Student: The target is a Methylobacterium protein of unassigned function.

Target sequence: MGRLGNVQPGRVYVDCAPCKRSGRYTVASLIDRYGADVPTVDLLRHLTASCRYQRRPGAAPARKYERLCLAAITLPPPAKQIPPVPPGVPYTIEVWRDAGGNVALHLATIYPLSMALAAFEAACREWPTHEVTLRDRARIVRKREVPPRVDGALPS

Starting binder: MSSEEERERRELARMLYRIMDRALDKALAGVPLSREKLLELEQYLDQVVEEIVRNIKDPERAERVAERLIRAVIREFLRSLQ

Here is the predicted structure of the unmutated complex.
Amino acid sequence: MGRLGNVQPGRVYVDCAPCKRSGRYTVASLIDRYGADVPTVDLLRHLTASCRYQRRPGAAPARKYERLCLAAITLPPPAKQIPPVPPGVPYTIEVWRDAGGNVALHLATIYPLSMALAAFEAACREWPTHEVTLRDRARIVRKREVPPRVDGALPS
Amino acid sequence: MSSEEERERRELARMLYRIMDRALDKALAGVPLSREKLLELEQYLDQVVEEIVRNIKDPERAERVAERLIRAVIREFLRSLQ
Repeated sequence: MGRLGNVQPGRVYVDCAPCKRSGRYTVASLIDRYGADVPTVDLLRHLTASCRYQRRPGAAPARKYERLCLAAITLPPPAKQIPPVPPGVPYTIEVWRDAGGNVALHLATIYPLSMALAAFEAACREWPTHEVTLRDRARIVRKREVPPRVDGALPS
Repeated sequence: MSSEEERERRELARMLYRIMDRALDKALAGVPLSREKLLELEQYLDQVVEEIVRNIKDPERAERVAERLIRAVIREFLRSLQ
């Protein structure tokens, strides 16, 4: 007996093989729309009532049955499952407590370098007083250094 | 992890997924992506959200960090397709 409020946070997909489109939602948005008490077994019926998966309510009606049979819903996995990671060796972004000392925060694991660099630049703006690194395993790909902290200041 | 901490973490994750969904809707308005590319982008963003939830305890800071990183990743992803 599953209620939407008991589903792990994440994405919900509705796929319909006869339809050329698919729907995506988040658990949060579905709770906002249908309430936390709606049974998860009823979500597919609600979401396929008009056969629209990438549109909002009120969009054009779907074609008749020939393309909508066997619609399926995919919910986020239970908390004990780890979601799939992208292929490749991911880059890591860390914020450090002091100049090259202990890591204060591991922010992200992202694998195309261009995405990692964009995230690195955003992290640098969020932590302007901390050293931030972008690494490929042990190799430092990018480092933003900061001057040593003056006596009495605390990081914020 | 206590059951109270687990509840707080679930609530934070739901908030960050809402932020992500709004950011994607804005960024992808009028920008068609193949289903394959959209799923790829969503995988990158899900990893960002999950790492932030794991590592940042303060909800207001987690929200600010998530929004900045999500927007940066989306922008670069769309740029790389052009």

Tutor: All structures and binding effects here are computed predictions, not laboratory measurements.

Student: In binder helix 2, Gln47 only grazes target Thr109. Is my colleague right that Q47Y weakens predicted binding?

Tutor: No, it strengthens it, and this design becomes the parent. Tyr47 packs against target Pro83, Pro86, Thr109 and Tyr111. These rings probably suit a larger nonpolar surface than glutamine offers.

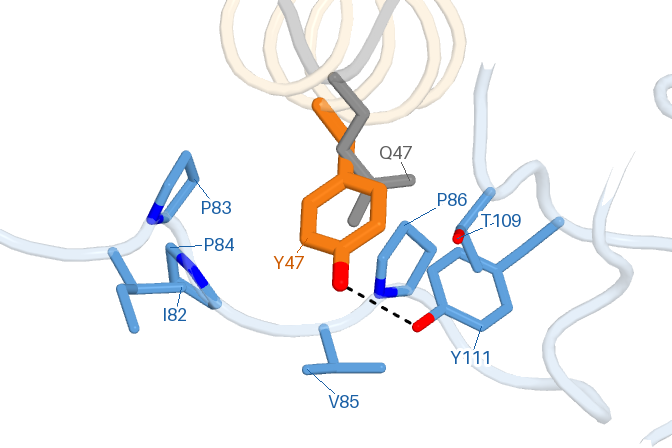
Q47Y, with the old side chain gray, the new one orange, and target residues including Pro86, Thr109 and Tyr111 blue. Here and below, any dashes link polar atoms that lie close in one sampled model; some don't hold up in repeat predictions, and the text doesn't count them.

Student: What would you expect from E42V/R68W/L69V? Glu42 forms salt bridges with target Arg11 and Arg24. In helix 3, Arg68 pairs with target Glu126, and Leu69 touches target Leu107 and Ala119.

Tutor: Much weaker predicted binding, so the parent stays. No reliable pose emerges, leaving no contacts to interpret and no single mutation to blame.

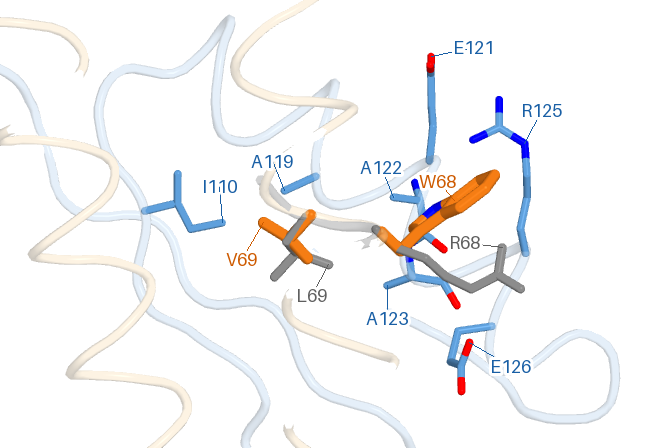
R68W/L69V overlaid on the parent's pose, near target Ala119, Ala122 and Glu126.

Student: Leu38, in helix 2, rests against target Arg24. Rate L38E for predicted affinity.

Tutor: Null, most likely, and it is not kept. Glu38 forms a salt bridge with Arg24, but the cost of partly dehydrating the charges may cancel the gain.

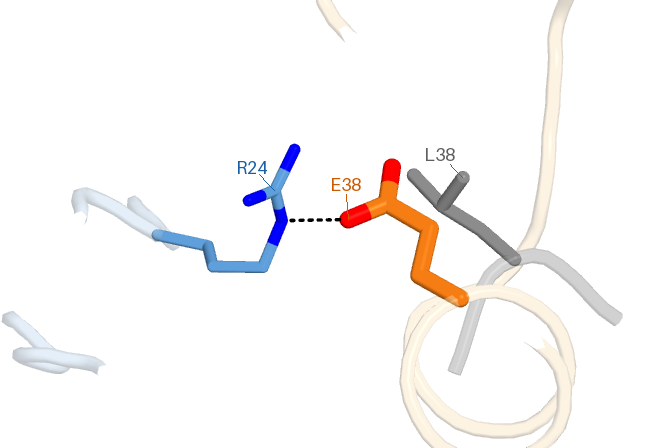
L38E beside target Arg24.

Student: Glu76, in helix 3, lies against target Ser114, Met115 and Ala118. Is predicted binding preserved, improved or reduced by E76Q?

Tutor: Reduced, so Glu76 stays. Gln76 keeps Met115 and Ala118 but loses Ser114. Binder Arg75 also ends up near target Arg125, so removing the negative charge may leave repulsion less well offset.

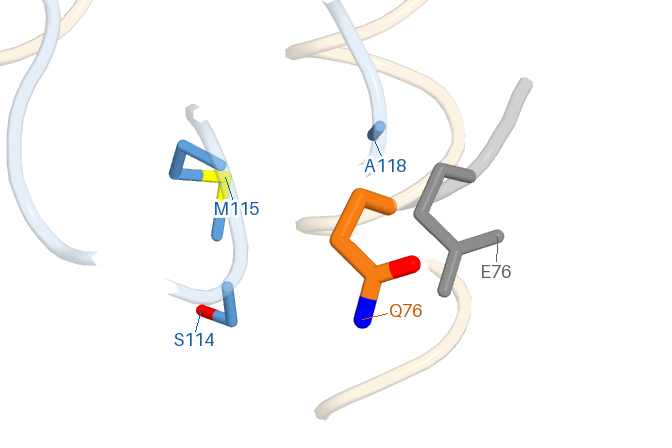
E76Q with target Ser114, Met115 and Ala118.

Student: Glu51, in helix 2, touches Ala108 and Thr109 on a target strand. Would predicted binding suffer with E51D?

Tutor: No, it improves, giving a new parent. Asp51 still touches Ala108 and now hydrogen-bonds to both the backbone and side chain of Thr109. The shorter side chain seems to position its carboxylate better.

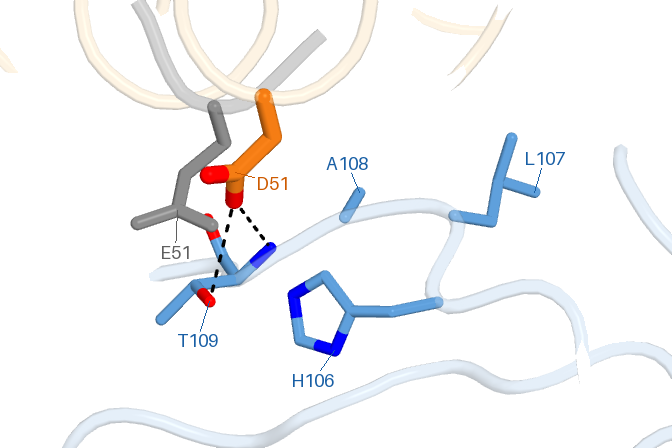
E51D beside target His106 through Thr109.

Student: My colleague expects R10T/D51N/N55L to bind more poorly. Arg10, in helix 1, brushes target Gln8 and Pro9, Asp51 holds target Thr109, and Asn55 hydrogen-bonds to target His106's backbone. Do the predictions agree?

Tutor: They do, and the parent stays. Thr10 packs on Pro9 and Leu55 on His106, while Asn51 hardly reaches target Ile82 and Thr109. The lost hydrogen bonds could explain it, though no mutation is isolated.

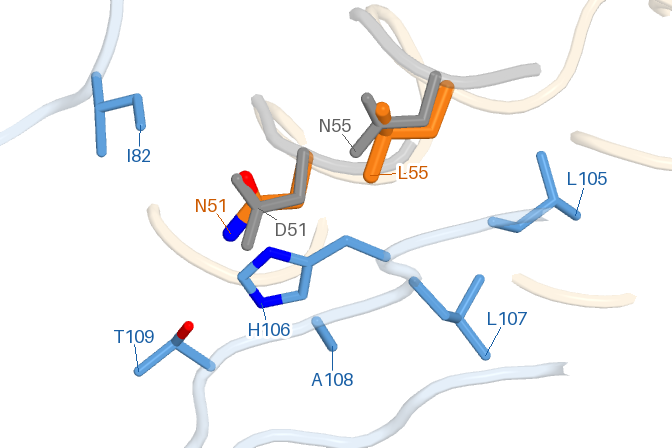
D51N/N55L near target His106, Ala108 and Thr109.

Student: Ala29, in a binder loop, makes no lasting target contact. What do you expect from A29R?

Tutor: Probably no change in predicted binding, so it is dropped. Arg29 also finds no steady partner, presumably being too far away.

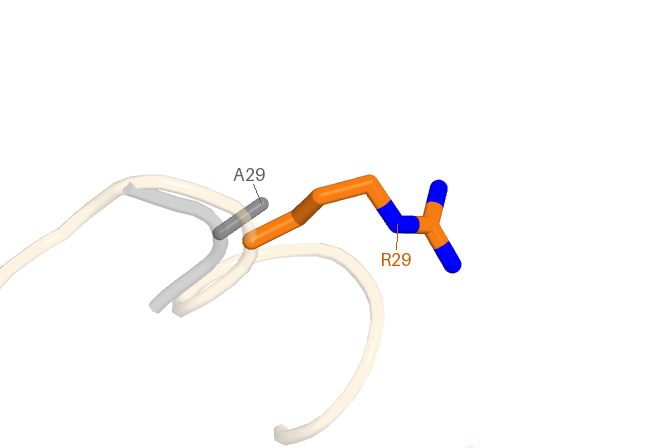
A29R, with no target residue close enough to draw.

Student: Arg64, in helix 3, forms a salt bridge with target Glu126. Is R64Y positive, negative or null for predicted affinity?

Tutor: Positive, most likely, and it joins the parent. Tyr64 hydrogen-bonds to Glu126 and packs against target Trp127. In this pose, the ring may add packing while the hydroxyl retains a polar link.

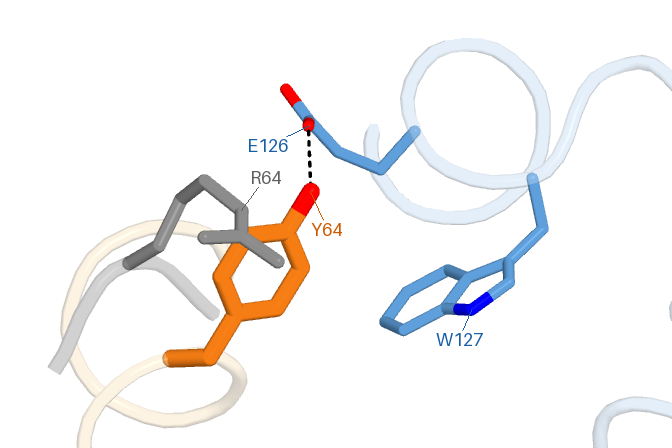
R64Y with target Glu126 and Trp127.

Student: Glu40, in helix 2, has no steady partner, while loop residue Ile56 and helix 3's Val65 touch target Leu107. Does E40L/I56L/V65T preserve, improve or reduce predicted binding?

Tutor: It improves it, and all three carry forward. Leu40 reaches target Pro87, Leu56 loses steady contact, and Thr65 stays on Leu107. Binder Tyr44 also gains Pro87, and binder Gln43 hydrogen-bonds to target Val85's backbone. A better fit to this proline-rich loop may be responsible, but the credit is shared.

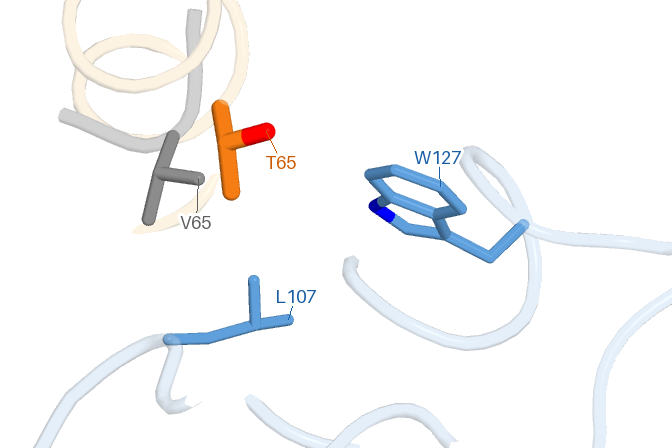
V65T with target Leu107 and Trp127.

Student: Leu40 now sits against target Pro87. Would L40F hurt predicted binding?

Tutor: Yes, severely, so leucine stays. Phe40 makes no steady contact, and binder Gln43 and Tyr44 lose contacts along target Val85 to Pro87. The rigid ring may fit poorly and unsettle its neighbours.

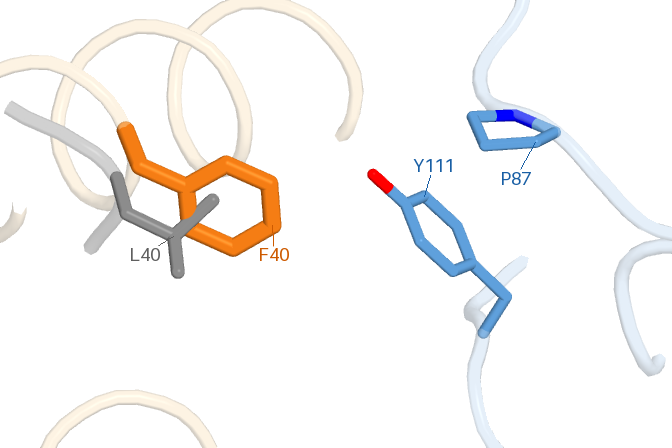
L40F near target Pro87 and Tyr111.

Student: Asn55, in helix 2, now just packs against target His106. Is my colleague right to expect poorer binding from N55L alone?

Tutor: No, predicted binding is comparable, and Asn55 stays. Leucine makes the same contact. That points toward D51N or R10T in the earlier loss, although the parent has since changed.

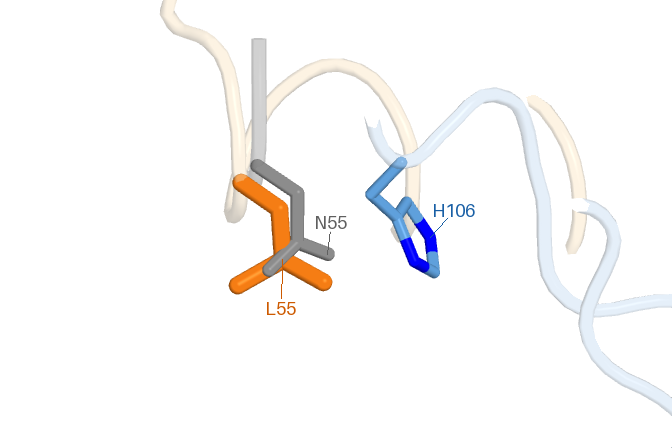
N55L beside target His106.

Student: What should R10E/L38E/Y44R do? Arg10 hydrogen-bonds to the target backbone at Asn6 and Val7, and Leu38 touches target Arg24. Tyr44, in helix 2, packs against target Pro86, Pro87, Tyr111 and Pro112.

Tutor: Probably weaken binding, by the predictions, so none is kept. Glu10 loses contact, Glu38 pairs with Arg24, and Arg44 retains only Pro86. Since L38E was neutral earlier, I suspect the lost aromatic packing or Arg10's lost bonds.

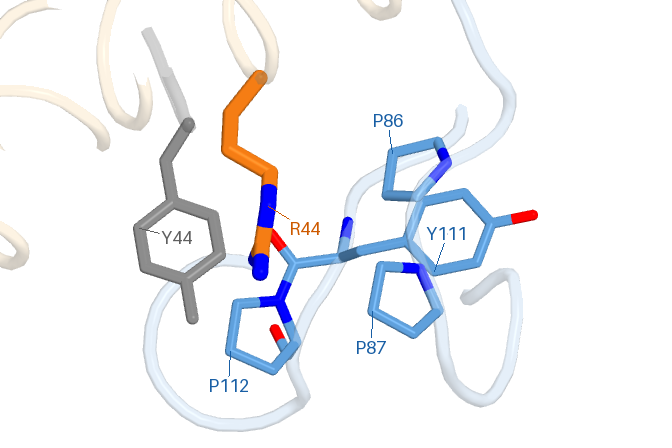
Y44R with target Pro86, Pro87, Tyr111 and Pro112.

Student: Glu42, in helix 2, still pairs with target Arg11 and Arg24. How does E42Y rate for predicted affinity?

Tutor: Most likely null, and the parent stays. Tyr42 packs against both arginines, suggesting that those salt bridges are dispensable.

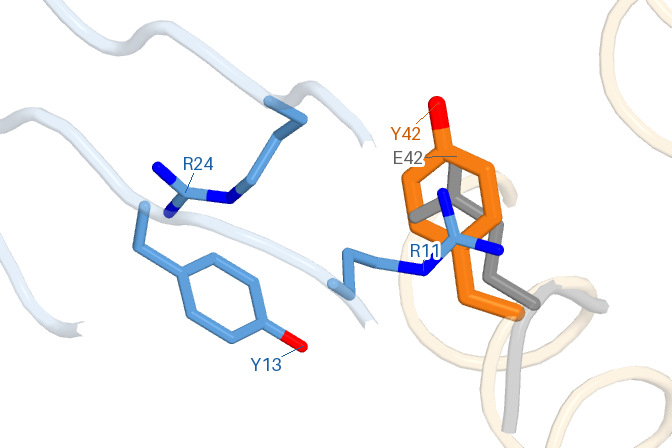
E42Y with target Arg11, Tyr13 and Arg24.

Student: Besides Glu42's salt bridges, Tyr64 hydrogen-bonds to target Glu126 and Arg68 pairs with it. Is predicted binding preserved, improved or reduced after E42R/Y64R/R68A?

Tutor: Improved, making this the parent. The binder shifts its pose. Arg42 only skims target Arg11, Tyr13 and Thr74 to Pro77, Arg64 scarcely meets Glu126, and Ala68 packs against it. These contacts don't explain the gain. The new placement may matter, but no single mutation can take credit.

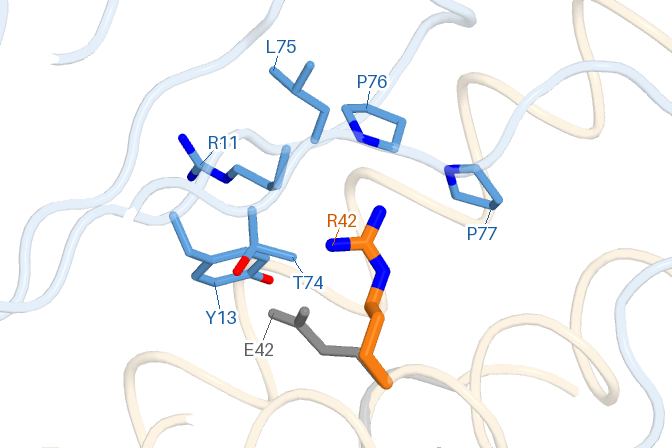
E42R, with the old binder overlaid on the new pose, near target Arg11, Tyr13 and Thr74 to Pro77.

Student: Tyr47 packs against target Pro86, Thr109 and Tyr111. If it is mutated, Y47L, does predicted binding suffer?

Tutor: No, it holds steady, and Tyr47 stays. The pose shifts, with Leu47 still touching Pro86 and Tyr111. Nonpolar packing seems to matter here more than aromaticity.

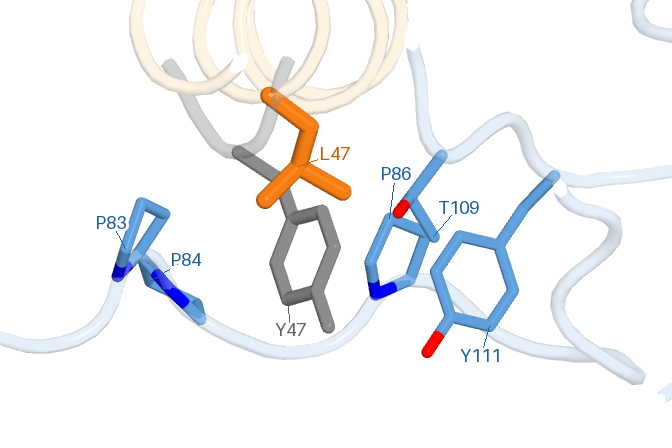
Y47L with target Pro86, Thr109 and Tyr111.

Student: Leu24, in helix 1, touches target Tyr13. My colleague thinks L24V binds more poorly. Is that the prediction?

Tutor: No, the two are comparable, and the parent is retained. The shorter valine loses that contact, which presumably contributes little.

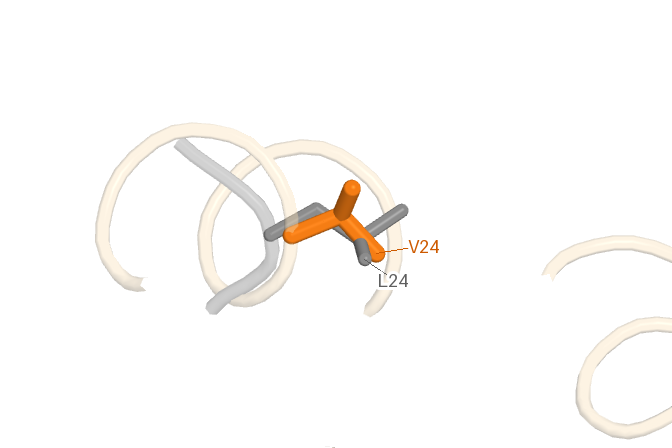
L24V, with the old binder overlaid on the new pose and no target residue close enough to draw.

Student: What do you expect from Y17W/R35S/D46L? Tyr17, in helix 1, touches target Gly10. In helix 2, Arg35 touches target Ala72 and hydrogen-bonds to target Ile73's backbone, while Asp46 grazes target Pro77.

Tutor: Little change in predicted binding, so none is kept. The pose shifts and Trp17 reaches target Pro77 and Pro78, while Ser35 and Leu46 lack steady contacts. Gains and losses may cancel.

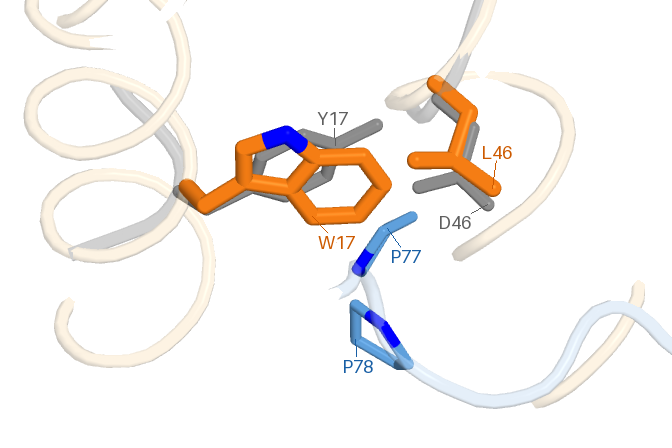
Y17W/D46L, with the old binder overlaid on the new pose, near target Pro77 and Pro78.

Student: Which design is best overall?

Tutor: The current parent, predicted with a confident interface to bind far better than the start. It carries E40L/E42R/Q47Y/E51D/I56L/V65T/R68A, with position 64 back to arginine.

Final binder: MSSEEERERRELARMLYRIMDRALDKALAGVPLSREKLLLLRQYLDYVVEDIVRNLKDPERAERTAEALIRAVIREFLRSLQ

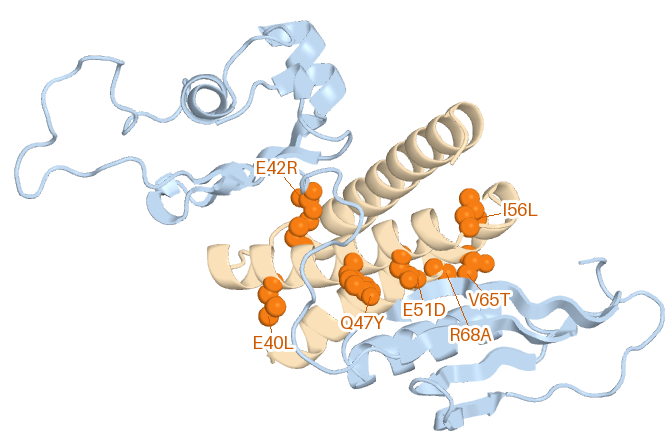
The final complex, target pale blue and binder pale orange, with side chains that differ from the start as orange spheres.

Student: What does this target want from a binder?

Tutor: The predictions favor nonpolar side chains on helix 2 against target Pro86, Pro87 and Tyr111: leucine at binder position 40, tyrosine at 44, and tyrosine or leucine at 47. They also favor a short carboxylate, Asp51, hydrogen-bonding to target Thr109.

On helix 3, they favor keeping Glu76 beside target Ser114 and Met115. Binder Leu69, Ala72, Val73 and Phe77 add nonpolar packing around target Met115 to Ala123, though none is tested alone. Salt bridges from binder positions 42, 64 and 68 appear optional, and positions 24, 29, 38 and 55 tolerate the mutations tried.

The predictions disfavor phenylalanine at 40, glutamine at 47 or 76, and the longer glutamate at 51. Asn51, Arg44 and the E42V/R68W/L69V combination also look worth avoiding, though that evidence comes only from grouped mutations.